Designing a minibinder against a Vibrio lentus DUF6271 family protein

This site posed a mixed chemical problem: covering nonpolar helical surfaces, accommodating the charged side chains beside them, and satisfying the backbone hydrogen bonds of a strand edge. The target was a DUF6271 family protein from Vibrio lentus, possibly a single domain of it, and the binder was an 84-residue miniprotein. All structures and effects described here were computed predictions, and binding was never measured.

Target sequence: MRNVCLSLPTNRECKEAIKLLAYEAEYANRKFDINIKLLILDTSPKLVAQDNQSVLQSLKNDLSIEIIYLNEKEQDKLISDIIKNSGVEKPEKATYLMSPKGVSYGACTNRAFLISSAMGCDILLRAGFHFE

Starting binder: EFRYQVLFMGPDPEEDELYVFYYDRKTNKIRLKSRSEMTEEEWEEILEAAENGNGVPYLDDPDDDTPVVYRRDDPGVLKSALEQ

In each round, a script made replacements in the binder, and the result was compared with the working design, meaning the best so far.

Round 1. Tyr19Gln/Asn54Gln was predicted to diminish binding greatly. Tyr19, on the binder's second strand, had rested against target Lys93 and Leu97, while loop residue Asn54 only grazed target Phe113. The variant had no reliable bound structure. Losing the aromatic surface was a plausible cause, though neither replacement was tested alone.

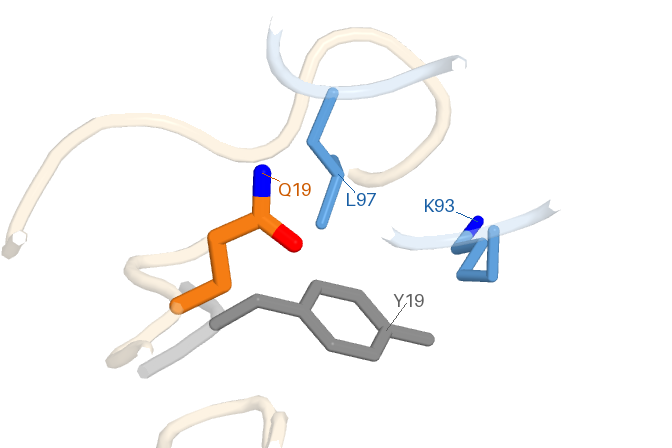
Tyr19Gln overlaid on the earlier pose near target Lys93 and Leu97, with the old side chain gray, the new one orange and target residues blue. Dashes in these pictures mark polar contacts in a single prediction; the text counts only contacts that most of the models share.

Round 2. Pro57Gly/Leu78Ala ranked far worse. The binder's loop proline had touched target Thr109 and Phe113, and Leu78, on its second helix, had nestled among target Ile82, Leu114, Ser117 and Ala118. No dependable pose emerged. Both replacements removed nonpolar surface, and glycine may also have loosened the loop.

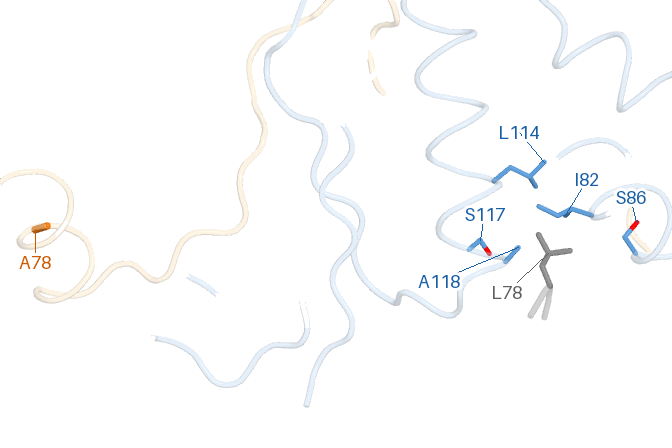
Leu78Ala overlaid on the earlier pose near target Ile82, Leu114, Ser117 and Ala118.

Round 3. Phe8Leu/Met9Tyr was predicted to be strongly deleterious. On the binder's first strand, Phe8 had contacted target Ala94, Leu97, Met98 and Asn110, and Met9 had made a backbone hydrogen bond to Asn110. The variant's placement was uncertain; leucine may have underfilled the ring's space, or tyrosine crowded its surroundings.

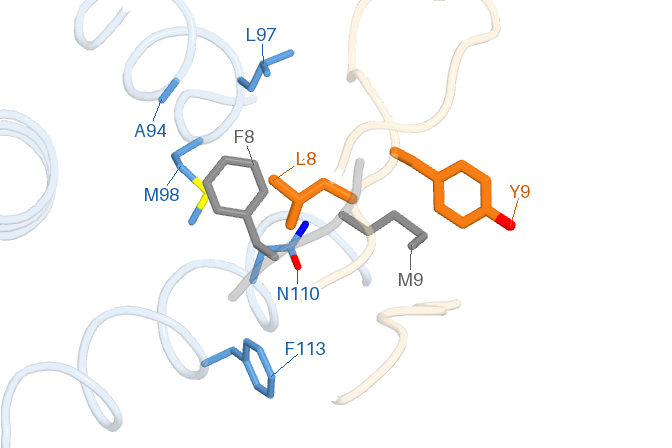
Phe8Leu/Met9Tyr overlaid on the earlier pose near target Ala94, Leu97, Met98 and Asn110.

Round 4. Asp12Gln/Ile30Val/Leu32Tyr/Pro67Trp ranked much worse. Asp12 had formed a salt bridge with target Lys93. On the binder's third strand, Ile30 had met target Ser86, and Leu32 had covered target Lys93, Ala94 and Leu97; Pro67 had only brushed target Arg126. Without a trustworthy pose, lost charge could not be separated from altered bulk.

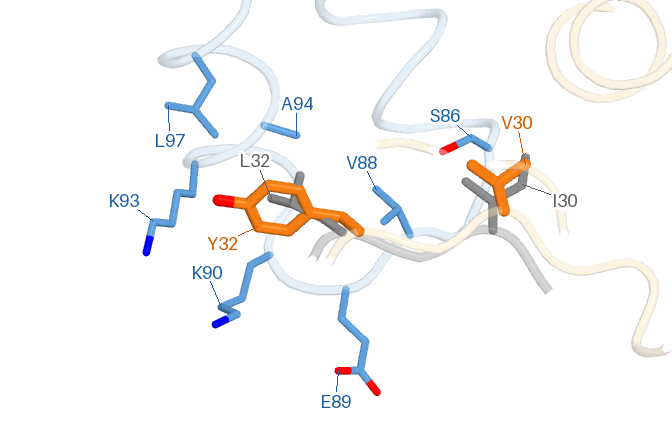
Leu32Tyr and Ile30Val with target Ser86, Val88, Lys93, Ala94 and Leu97.

Round 5. Arg72Asp/Leu82Arg was predicted to diminish binding sharply. Binder loop residue Arg72 had lain against target Phe113 and Ser117 and hydrogen-bonded to Ser116 and the backbones of Phe113 and Asp122. Binder Leu82 had contacted target Leu78, Ile82, Ala118 and Met119. No convincing complex formed, perhaps because aspartate repelled target Asp122 or arginine brought charge into a nonpolar patch.

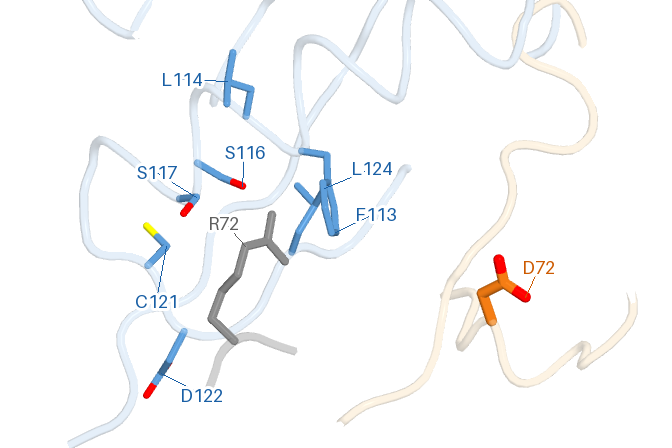
Arg72Asp overlaid on the earlier pose near target Phe113, Ser116, Ser117 and Asp122.

Round 6. Asp12Val/Arg71Lys ranked worse. Valine, on the binder's first strand, gave up the salt bridge to target Lys93 and scarcely reached target Leu97. Lys71 lightly touched target Asp122, whereas Arg71 had sat near the like-charged target Arg2. Binder Pro62 gained contact with target Tyr105, but the lost ion pair probably mattered more.

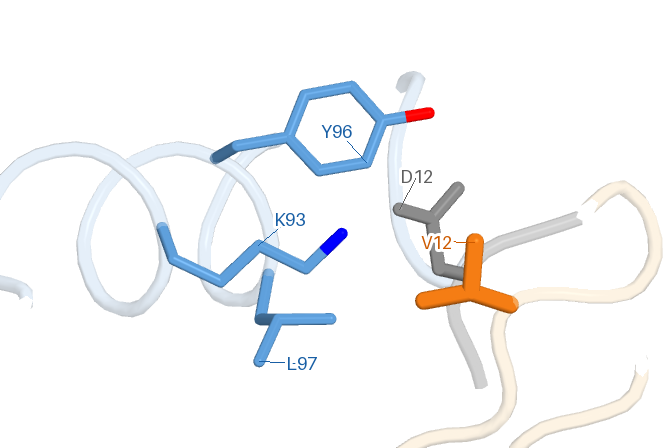
Asp12Val with target Lys93, Tyr96 and Leu97.

Round 7. Arg72Lys/Leu78Phe/Ala81Pro/Leu82Met ranked far worse. These replacements altered the binder's Arg72 hydrogen-bond network and three helical residues facing target Ile82, and the resulting pose was unreliable. Proline lacks an amide hydrogen and could have distorted the helix, though the other changes may have contributed.

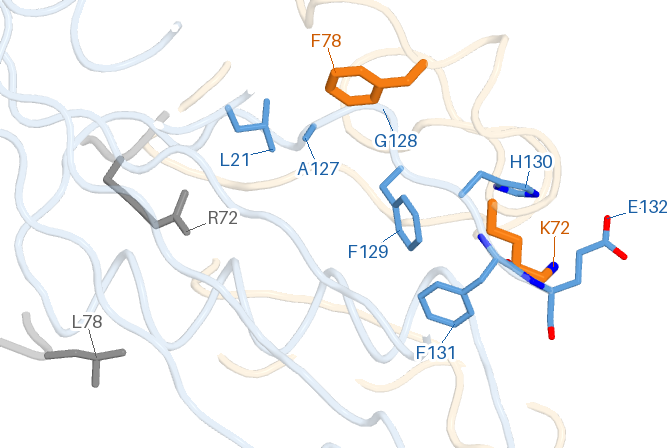
Arg72Lys and Leu78Phe overlaid on the earlier pose, with target Leu21 and Ala127 through Glu132.

Round 8. For Arg72Lys/Leu78Gln, the prediction was strongly deleterious. Lysine kept the charge of binder Arg72 but offered fewer hydrogen-bond donors, and glutamine put a polar amide where leucine had met target Ile82 and Leu114. Again no pose was credible. Every replacement of binder Leu78 had ranked poorly, but always alongside other changes.

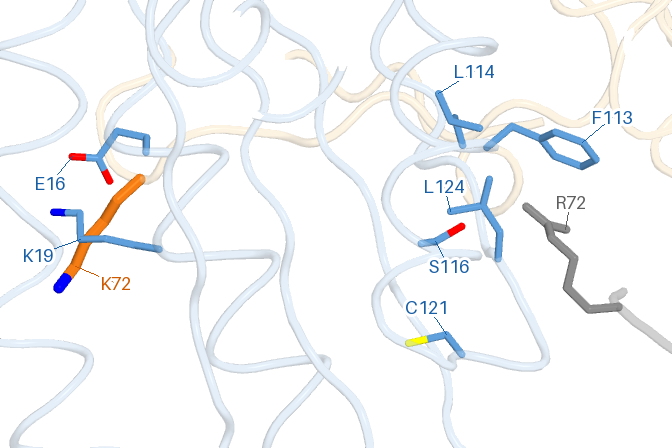
Arg72Lys overlaid on the earlier pose near target Phe113, Leu114, Ser116 and Cys121.

Round 9. Asp65Pro/Ala81Leu was predicted to boost binding and became the working design. Binder Leu81 kept alanine's contacts with target Ile82 and Asn85, including a backbone hydrogen bond, and also reached Ser86. Pro65 only skimmed target Gly128 but may have stiffened its loop. Elsewhere, binder Arg72 and Pro75 gained interactions with target Ser117, while Phe8 and Phe21 lost some packing. Either replacement could have supplied the gain.

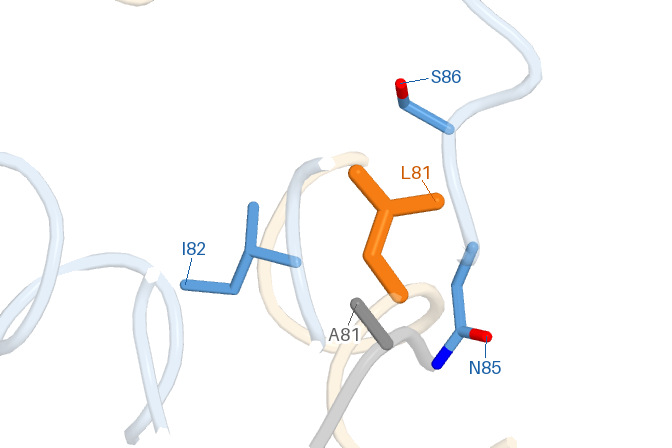
Ala81Leu with target Ile82, Asn85 and Ser86.

Round 10. Asp60Lys/Asp63Gly ranked worse. Binder position 60 lost a marginal contact with target Thr109, Gly63 gained one with target Tyr105, and binder Pro75 came off target Asp122. These small shifts did little to explain the result; the loop's charge or flexibility may have mattered.

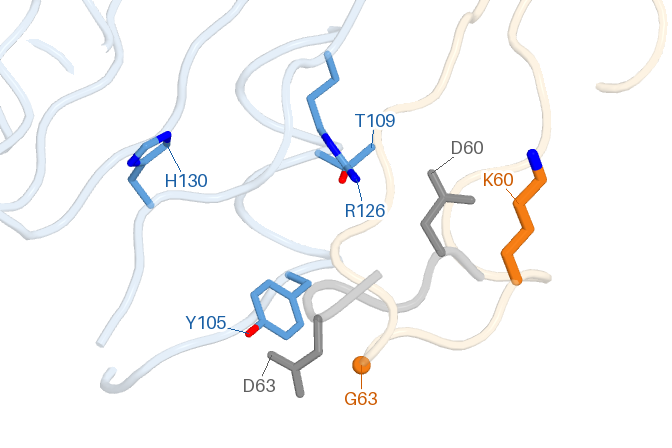
Asp60Lys/Asp63Gly with target Tyr105, Thr109, Arg126 and His130.

Round 11. Val56Pro/Val69Ala/Arg72Asn/Ser80Leu ranked better, and all four were carried forward. Binder Pro56 sat against target Phe113, where valine had by then no steady contact. Asn72 lost target Ser117 but preserved the Phe113 contact and backbone pairing with Asp122, so arginine was not essential here. Ala69 loosened contact with target Leu125, and Leu80 grazed target Asn85. Binder Phe8 and Phe21 recovered their packing, possibly offsetting contacts lost along the second helix.

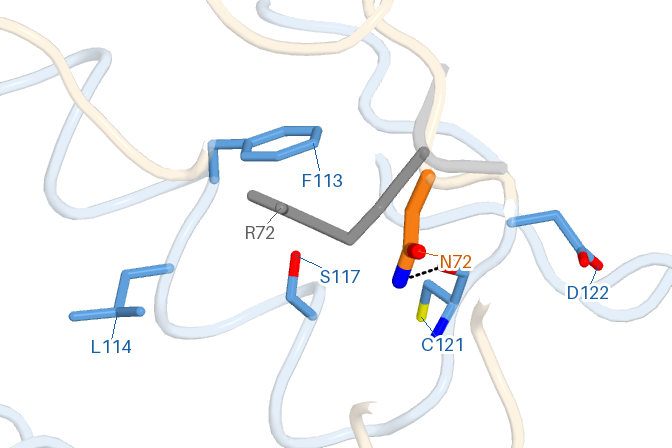
Arg72Asn with target Phe113, Leu114, Ser117, Cys121 and Asp122.

Round 12. Phe8Tyr/Gln84Asn was predicted to diminish binding. Binder Tyr8 retained target Met98 and Asn110 but exchanged Ala94 and Leu97 for Arg111, and binder Phe21 shifted from Ala94 to Met98. The binder's terminal residue lost only a faint touch on target Asn85. The added hydroxyl may have drawn the ring away from its nonpolar seat.

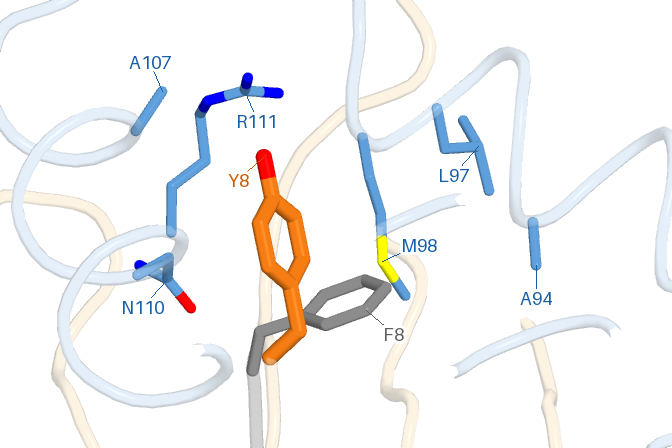
Phe8Tyr with target Ala94, Leu97, Met98, Asn110 and Arg111.

Round 13. Phe21Tyr/Pro56Glu ranked far worse. Phe21, on the binder's second strand, had fitted among target Val88, Ala94 and Leu114, and Pro56 had covered target Phe113. The variant could not be placed reliably. Both changes introduced polar groups at nonpolar contacts, where shedding water was probably costly.

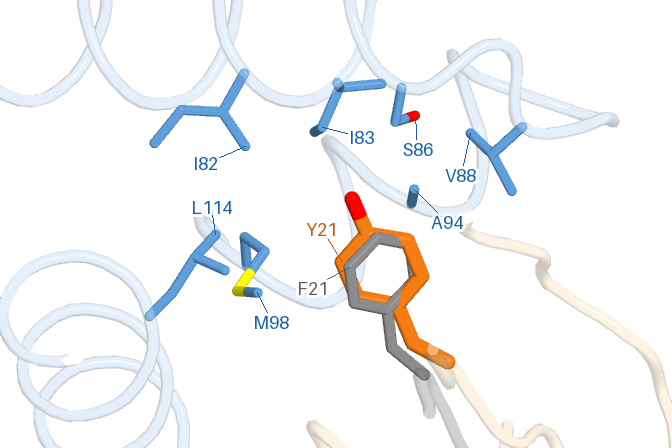
Phe21Tyr with target Val88, Ala94, Met98 and Leu114.

Round 14. Tyr19Trp/Glu83Arg was predicted to be beneficial and became the working design. Like tyrosine, binder Trp19 lay on target Lys93 and Leu97, and its larger ring may have covered them better. Arg83 made a backbone hydrogen bond to target Asn85, where glutamate had no lasting contact. Their separate contributions remained unknown.

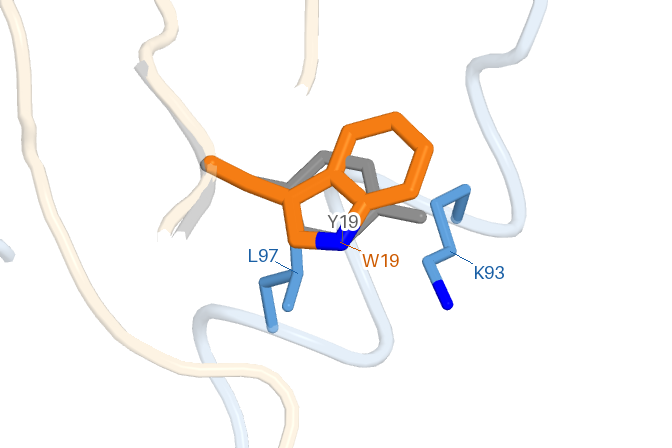
Tyr19Trp with target Lys93 and Leu97.

Round 15. Ile30Val/Tyr58Pro ranked much worse. Binder Val30 kept target Ser86 and added Val88, while position 58 had no steady contact before or after. Binder Phe21 lost target Ala94 and Leu114, although the second helix gained contacts. The same Phe21 losses had accompanied an improvement in round 9, so contacts alone did not explain this; proline may have strained the loop.

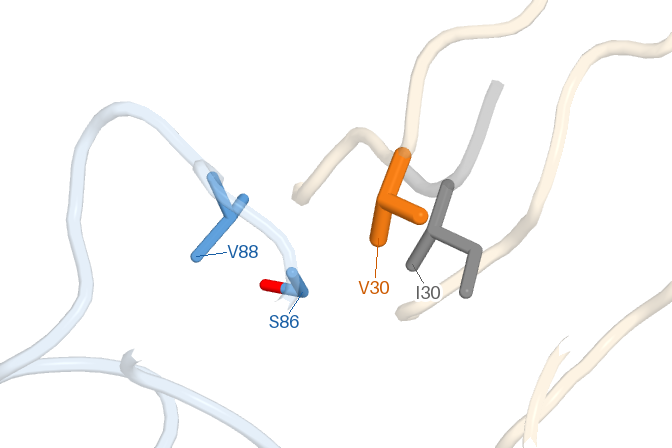
Ile30Val with target Ser86 and Val88.

Round 16. Val6Ile/Met9Glu/Leu81Phe/Arg83Ile was predicted to diminish binding greatly. Binder position 6 still grazed target Phe113, and Glu9 kept the backbone hydrogen bond to target Asn110. Phe81 lost light contacts with target Asn85 and Ser86, and Ile83 lost the hydrogen bond to Asn85. Those losses, or the new charge at position 9, may have been responsible.

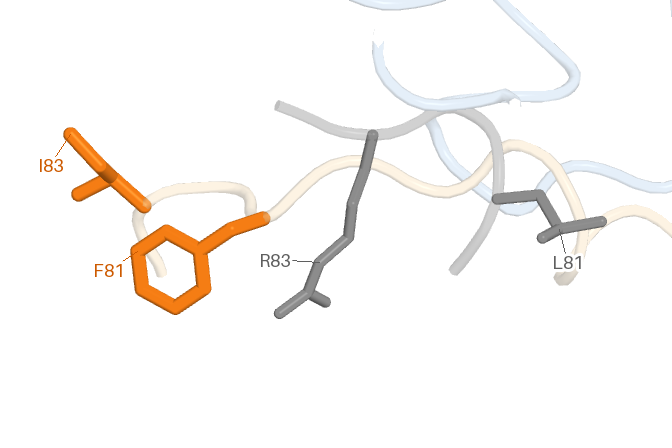
Arg83Ile and Leu81Phe, with the old binder overlaid on the new pose and no target residue close enough to draw.

The round 14 design was the best overall, ranking far better than the start with a confidently predicted interface. It carried Tyr19Trp/Val56Pro/Asp65Pro/Val69Ala/Arg72Asn/Ser80Leu/Ala81Leu/Glu83Arg.

Final binder: EFRYQVLFMGPDPEEDELWVFYYDRKTNKIRLKSRSEMTEEEWEEILEAAENGNGPPYLDDPDDPTPVAYRNDDPGVLKLLLRQ

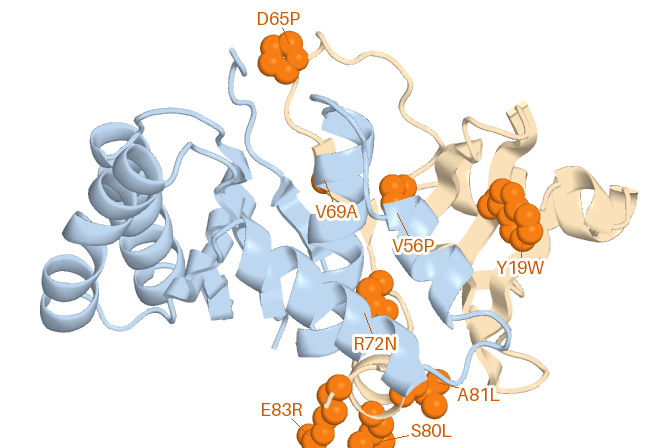
The final complex, with the target pale blue, the binder pale orange and side chains that differed from the start as orange spheres.

Because replacements always came in groups, single-position preferences remained inferences. The predictions favored a nonpolar center, with binder Phe8, Phe21 and Leu32 around target Ala94, Leu97 and Leu114, a large aromatic at 19 over target Lys93 and Leu97, and an acid at 12 paired with Lys93. Target Phe113 suited ring-shaped partners such as binder Pro56 and Tyr70. Binder Val68, Tyr70 and Asn72 paired through their backbones with target Arg126, Leu124 and Asp122, and leucines at binder 78 and 82 were retained on the helix facing target Ile82. The predictions disfavored adding hydroxyls to the two central phenylalanines, shrinking those leucines or making them polar, putting charge at binder 56, and removing the acid at 12.